The target was the helix-turn-helix domain of an ISL3 family transposase from Kurthia, and its site combined a short N-terminal helix with nearby strands and loops.

Target sequence: MHTFFNIPRTIQLDFIDDILYATPKRDKICPCGGKRHLHHKKEQDIRHSYTYEYGTITIRLTMYYERCQTCHVTTRHDGGLDVIHKTTANYRKLVKTVATEHSLGHAANQFDVPKATIQGWMRE

Starting minibinder, 63 residues: KRKRVALILIEFIENGPSPEDVIEFLRSIKSKAGKVLLEIFKKNGSLSPEVIKKVFEKYKNEQ

Predicted starting complex, target first:
Amino acid sequence: MHTFFNIPRTIQLDFIDDILYATPKRDKICPCGGKRHLHHKKEQDIRHSYTYEYGTITIRLTMYYERCQTCHVTTRHDGGLDVIHKTTANYRKLVKTVATEHSLGHAANQFDVPKATIQGWMRE
Amino acid sequence: KRKRVALILIEFIENGPSPEDVIEFLRSIKSKAGKVLLEIFKKNGSLSPEVIKKVFEKYKNEQ
């Protein structure tokens, strides 16, 4: 299951009412050595993958907003999926691959993503 | 609904996963349809697209 979706096994996956929930483990230890406390969390619908039978697969991802008690840095933890504007790095890679192998226009139509957005992802 | 997860499960099985991976997927489906499919898979060692669709249709209004 995790390999099929290209999701780390540190993220729990559950289908509830036809929704794919993704729940990461909290990252309770700050790089500074301090302990992090949960400030708040939220669930957000994130485009993650694509299948031939269904099309775009959206996950309902829990994201943690954690604050280190020692250095006071607040960090958004997304389970390592690199969430940007409701997409994961995996999703952006799939879209870029289709744009490269077929065309920018084909990818824009298939994924319902503006061409300019895909071009931005293809740049560094 | 169960139609989305049914289509994803069918594609997952077509990719040739291990029996343990199929069981893990079926346990992740938190519904009566998921439990029924798990029992069928344990008994028969396989799930066809037709069986998957029928079970999700039969239990579409249940947990």
């Amino acid at each position: 299951m995790h390999t099929f979706f290209n999701i780390p096994r540190t993220i729990q996956l559950d289908f509830i009412d036809d929704i794919l929930y993704a729940t990461p483990k909290r990252d309770k230890i700050c790089p500074c050595g301090g302990k992090r406390h949960l400030h708040h969390k939220k669930e957000q619908d994130i485009r993650h993958s694509y299948t031939y039978e269904y099309g775009t697969i959206t996950i309902r991802l829990t994201m943690y907003y954690e604050r280190c008690q020692t250095c006071h840095v607040t960090t958004r933890h997304d389970g390592g999926l690199d969430v940007i504007h409701k997409t994961t790095a995996n999703y952006r890679k799939l879209v870029k691959t289709v744009a490269t192998e077929h065309s920018l226009g084909h990818a824009a139509n298939q994924f319902d993503v503006p061409k300019a957005t895909i071009q931005g992802w293809m740049r560094e | 609904k169960r139609k989305r997860v049914a289509l994803i499960l069918i594609e997952f099985i077509e990719n040739g996963p291990s029996p343990e991976d199929v069981i893990e997927f079926l346990r992740s489906i938190k519904s009566k349809a998921g439990k029924v499919l798990l029992e069928i898979f344990k008994k028969n060692g396989s799930l066809s697209p037709e069986v998957i669709k029928k079970v999700f249709e039969k239990y579409k209004n249940e947990q």

Target M1, F4, F5 and F15 formed a hydrophobic patch, with R9, D14, D18, E53 and Y54 around it. The binder covered this patch with its first two helices and the following loop, and its S28 and K30 made backbone hydrogen bonds to target F15. All structures and outcomes here were computed, so each verdict on binding is a prediction from a modeled interface, not a measurement.

## Variant 1: V5A

Binder V5, in helix 1, rested against target F15 and made a backbone hydrogen bond to target D18. V5A was predicted to be strongly deleterious. No reliable pose emerged, but alanine was probably too short to cover the aromatic ring.

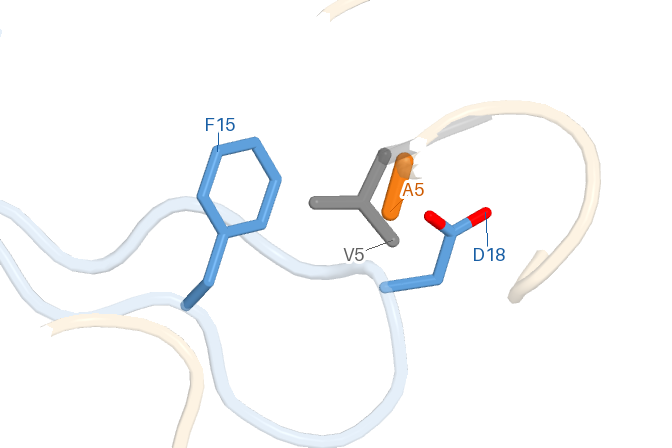
V5A beside target F15 and D18, with the old side chain in gray, the new one in orange and target residues in blue. In every panel, a dashed line is a polar contact in that particular model; the text goes by what most predictions agree on, which may be fewer bonds.

## Variant 2: V5S+F12G+I29A

Binder V5 and the loop residue I29 both touched target F15, while F12 in helix 1 lay against target M1 and F4. The combination gave a large predicted loss, and the binder could not be placed with confidence. Removing three hydrophobic side chains likely hollowed out the interface, though their separate costs were unknown.

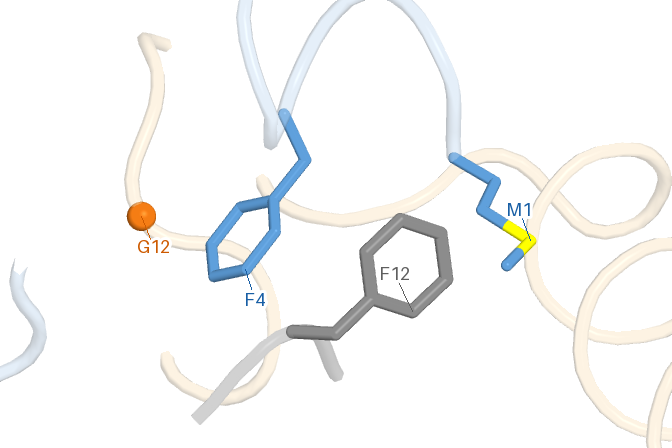
F12G near target M1 and F4, with the variant laid onto the parent's pose.

## Variant 3: F12N+D21L+E24S

Binder F12 covered target M1 and F4. In helix 2, D21 had no lasting target contact and E24 formed a salt bridge with target R9. Replacing all three was predicted to diminish binding sharply. The pose was uncertain, and lost aromatic packing or the lost charge pair could have contributed.

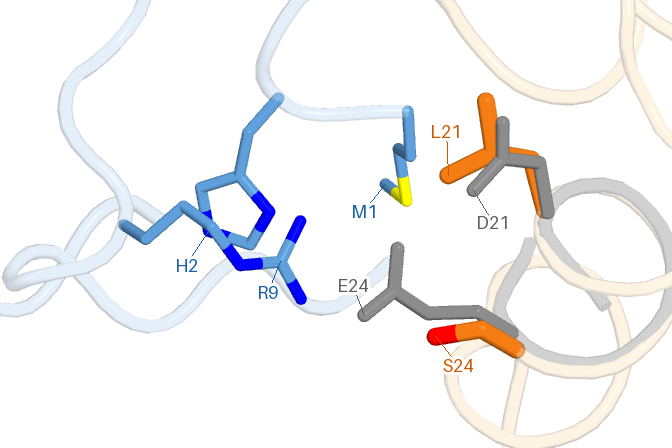
D21L and E24S with target M1, H2 and R9, the variant superposed on the parent's pose.

## Variant 4: R2F+F12Y+E24Q

Binder R2, in the N-terminal loop, only grazed target D18, while F12 met target M1 and F4 and E24 paired with target R9. This variant was predicted to be damaging. It yielded no dependable pose, and the effects of its three replacements could not be separated.

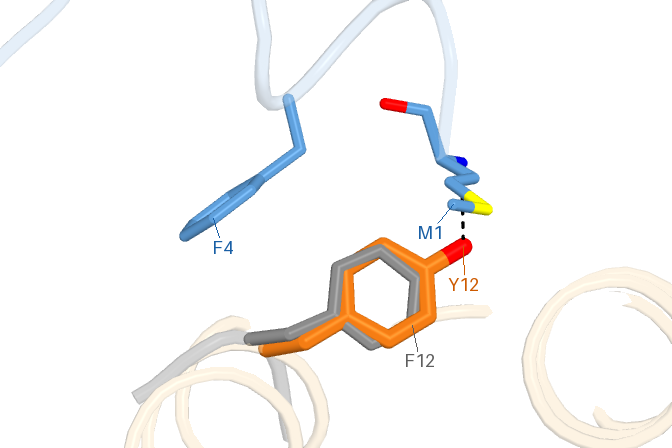
F12Y beside target M1 and F4.

## Variant 5: F12Y

Here only binder F12, the partner of target M1 and F4, was replaced. The result was a predicted loss, with no well-defined pose. Tyrosine adds just a hydroxyl, which may have been costly to bury against nonpolar neighbors. This replacement could also account for the loss in variant 4.

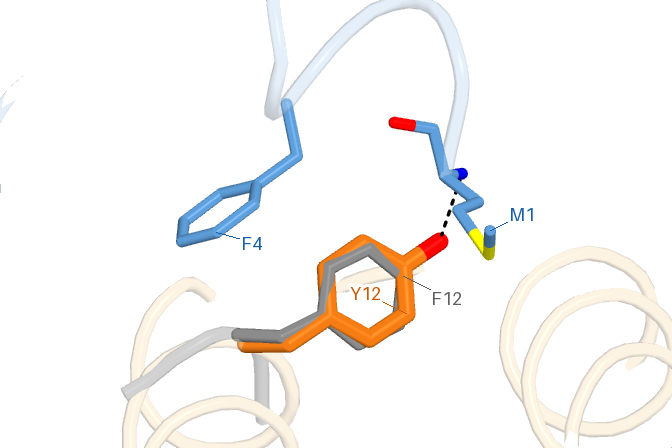
The single replacement F12Y with target M1 and F4.

## Variant 6: R2L+R4P+V5A

Binder R4, early in helix 1, lay against target D18 and Y54 and hydrogen-bonded to the backbone of target T58. Binder R2 brushed target D18, and V5 engaged target F15 and D18. The variant was predicted to be deleterious, although less so than V5A alone. Without a trustworthy pose, contacts could not explain the difference.

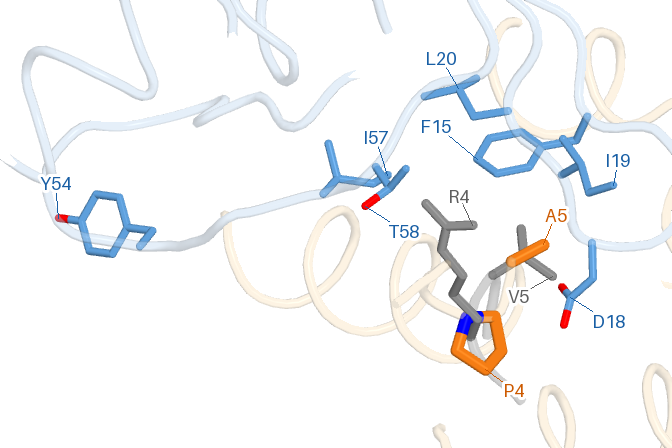
R4P and V5A among target F15, D18, Y54, I57 and T58.

## Variant 7: R2M

Binder R2 sat at the edge of the interface, in faint contact with target D18. R2M was predicted to be beneficial and entered the parent sequence, which until then had been the starting design. M2 made no persistent contact with the target, so the contacts left the gain unexplained.

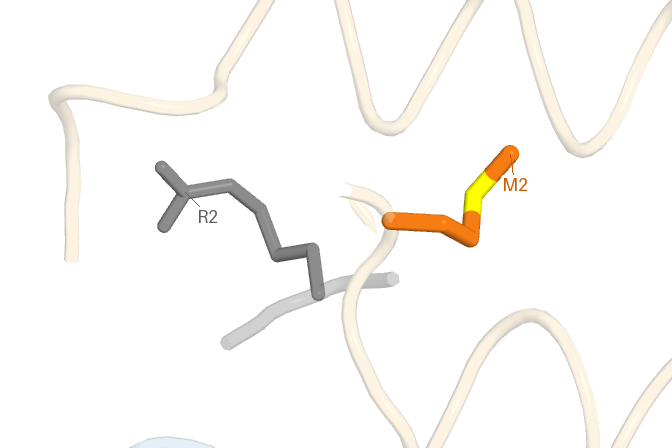
R2M, with the earlier binder laid onto the new pose and no target residue near enough to draw.

## Variant 8: V5A

In the parent sequence carrying M2, binder V5 still contacted target F15 and D18. Alanine was again predicted to be severely damaging, and the pose was unresolved. The apparent need for valine's bulk persisted despite the change at position 2.

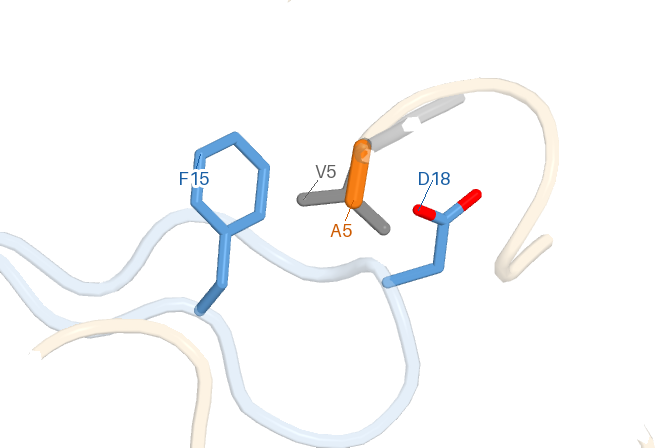
V5A next to target F15 and D18.

## Variant 9: K3P+V5A+L7K

Binder K3, just before helix 1, leaned on target D18. Within the helix, V5 met target F15 and D18, and L7 skimmed target Y54. A large predicted loss followed, with no credible pose. V5A alone had produced a large loss too, so little could be inferred about K3P or L7K.

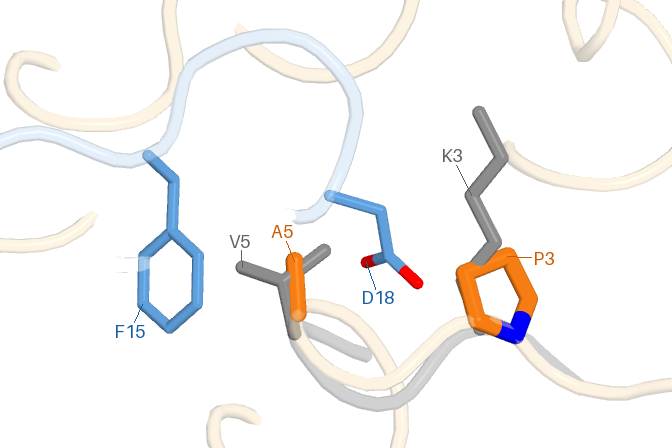
V5A and K3P with target F15 and D18.

## Variant 10: F12M

The ring of binder F12 sat against target M1 and F4. Methionine in its place was predicted to diminish binding greatly. Although the model gave no firm pose, the result suggested that a flexible hydrophobic chain could not replace a flat ring. Together with F12Y, it pointed to a need for both aromatic shape and a nonpolar tip.

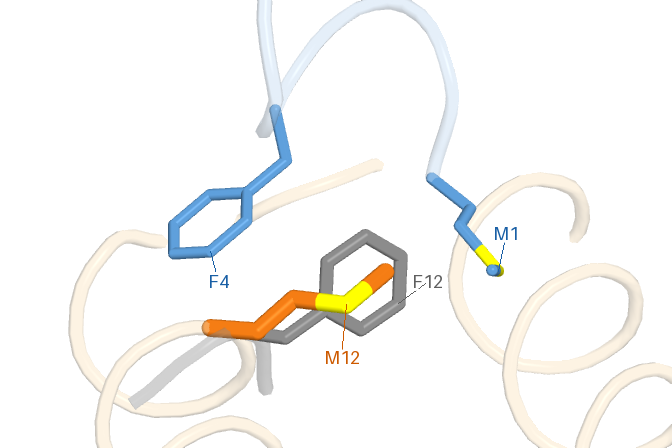
F12M beside target M1 and F4.

## Variant 11: V5I

This replacement added one carbon to binder V5, the neighbor of target F15 and D18. It was predicted to be highly deleterious, and no reliable placement was found. Isoleucine keeps valine's branching and hydrophobicity, so crowding was the likely cause. With alanine also disfavored, the position appeared to accept a narrow range of sizes.

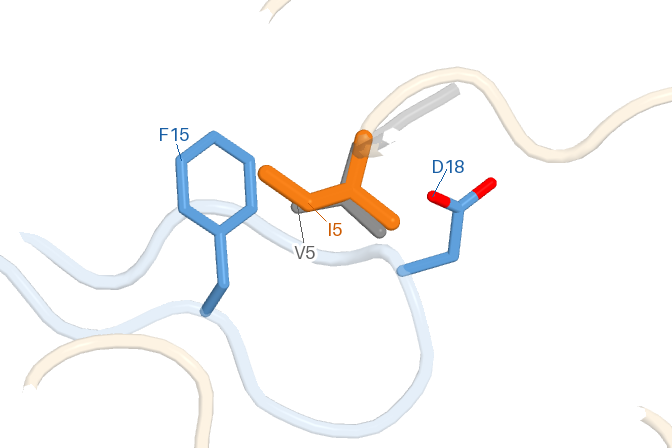
V5I beside target F15 and D18.

## Variant 12: F25W

Binder F25 reached from helix 2 into the middle of the patch, touching target M1, F5 and F15. F25W brought a large predicted loss. New contacts could not be assigned with confidence, but the bulkier indole probably did not fit the space that held a phenyl ring.

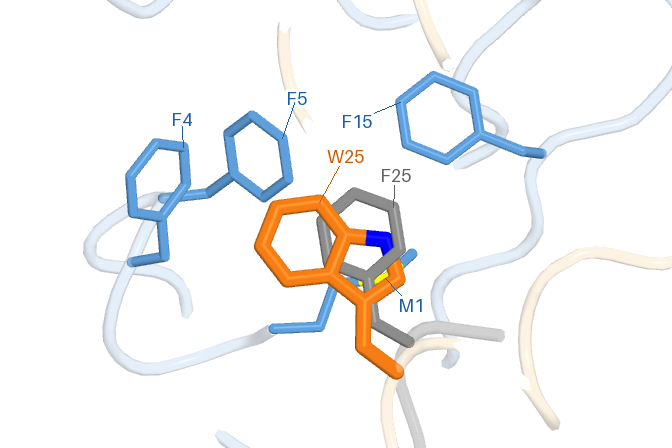
F25W among target M1, F4, F5 and F15.

## Variant 13: I8L

Binder I8, in helix 1, contacted target F5 and F15 in the parent's model. I8L was predicted to boost binding and joined R2M in the parent sequence. L8 kept both contacts and also reached target Y54 and I57, while binder L7 settled against Y54. Moving the branch point outward likely improved packing enough to outweigh a closer approach of binder E11 to the like-charged target E53.

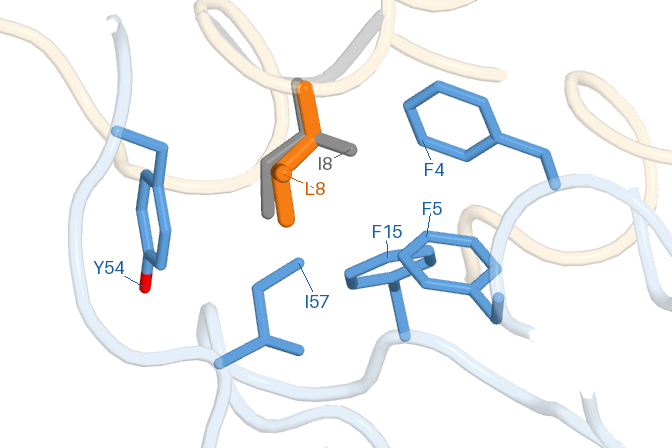
I8L with target F4, F5, F15, Y54 and I57.

## Variant 14: K60A

Binder K60, in the C-terminal loop, had no stable contact with the target. K60A was predicted to be neutral and was not carried forward. A60 also stayed clear of the target, consistent with a position that contributed little to the interface.

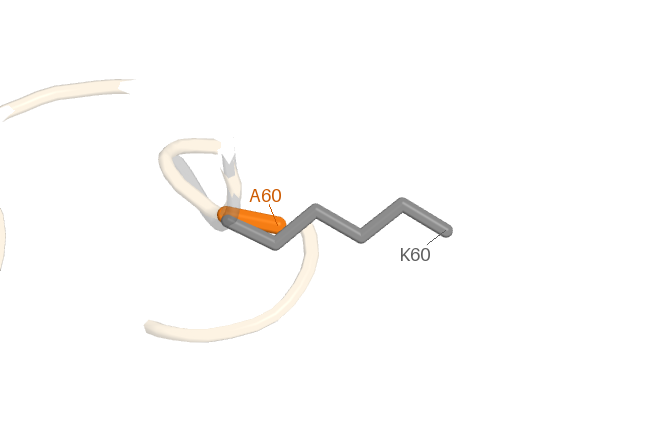
K60A, with no target residue close enough to be shown.

## Variant 15: R4D

In the parent's model, binder R4 lay against target D18 and Y54, with a backbone hydrogen bond to D18 and a hydrogen bond to Y54. R4D was predicted to be strongly damaging. D4 held no lasting contact, binder K3 left target D18, and binder L7 and L8 lost target Y54. New hydrogen bonds from binder K3 and E11 to target Y50 did not compensate. Repulsion between the new aspartate and target D18 plausibly displaced this end of the helix.

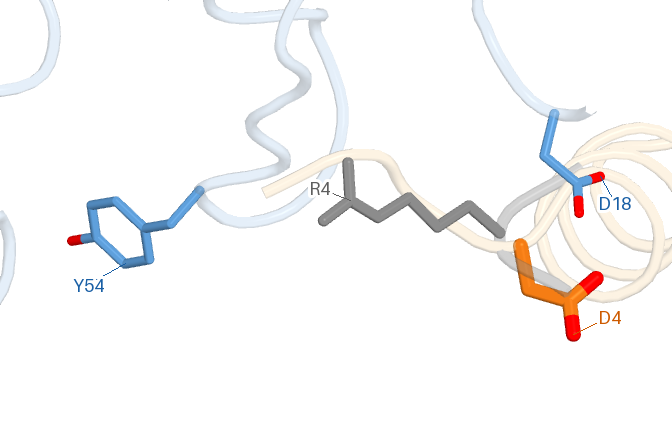
R4D near target D18 and Y54.

## Variant 16: K3P+R4L+E14K

Binder K3 touched target D18, R4 engaged target D18 and Y54, and E14 in helix 1 sat near the like-charged target E53. The combination was predicted to be advantageous, and all three replacements entered the parent sequence.

L4 retained the backbone hydrogen bond to target D18 and the packing against target Y54, while P3 only brushed D18 and K14 found no steady partner. Binder L8 lost target I57, and binder E11 lost target T51. Leucine may have supplied the packing that arginine had provided, proline may have steadied the start of the helix, and E14K likely relieved repulsion. No variant isolated these effects.

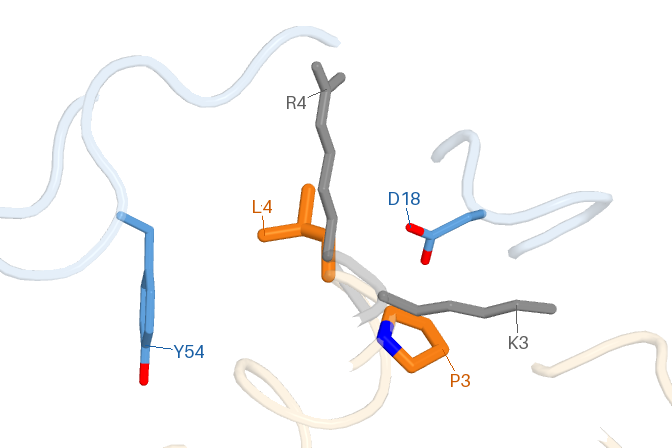
R4L and K3P with target D18 and Y54.

## The final design and its interface

The best design was variant 16, carrying R2M+K3P+R4L+I8L+E14K. It showed a large predicted gain over the start and a confidently modeled interface.

Final sequence: KMPLVALLLIEFIKNGPSPEDVIEFLRSIKSKAGKVLLEIFKKNGSLSPEVIKKVFEKYKNEQ

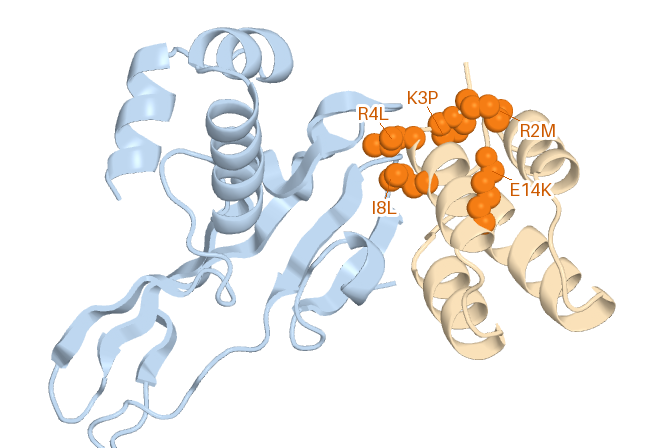
The whole final complex, with the target in pale blue, the binder in pale orange and side chains that differ from the start as orange spheres.

The predictions favored a closely fitted hydrophobic face over target M1, F4, F5 and F15, carried by binder positions 5, 8, 12 and 25. Position 5 preferred valine to both alanine and isoleucine, and position 8 preferred leucine to isoleucine. Phenylalanine was favored over tyrosine or methionine at position 12, and over tryptophan at position 25.

At the rim, binder position 4 accommodated arginine or leucine, each of which packed against target Y54 and kept a backbone hydrogen bond to target D18. Binder L7 also covered Y54. The final model retained salt bridges from binder E24 to target R9 and from binder K30 to target D14, plus backbone bonds from binder S28 and K30 to target F15, though none was tested in isolation.

The predictions argued against shrinking or enlarging the central side chains, adding polarity to them, or placing an acidic residue beside target D18. Less directly, they also favored keeping negative charge at binder position 14 away from target E53.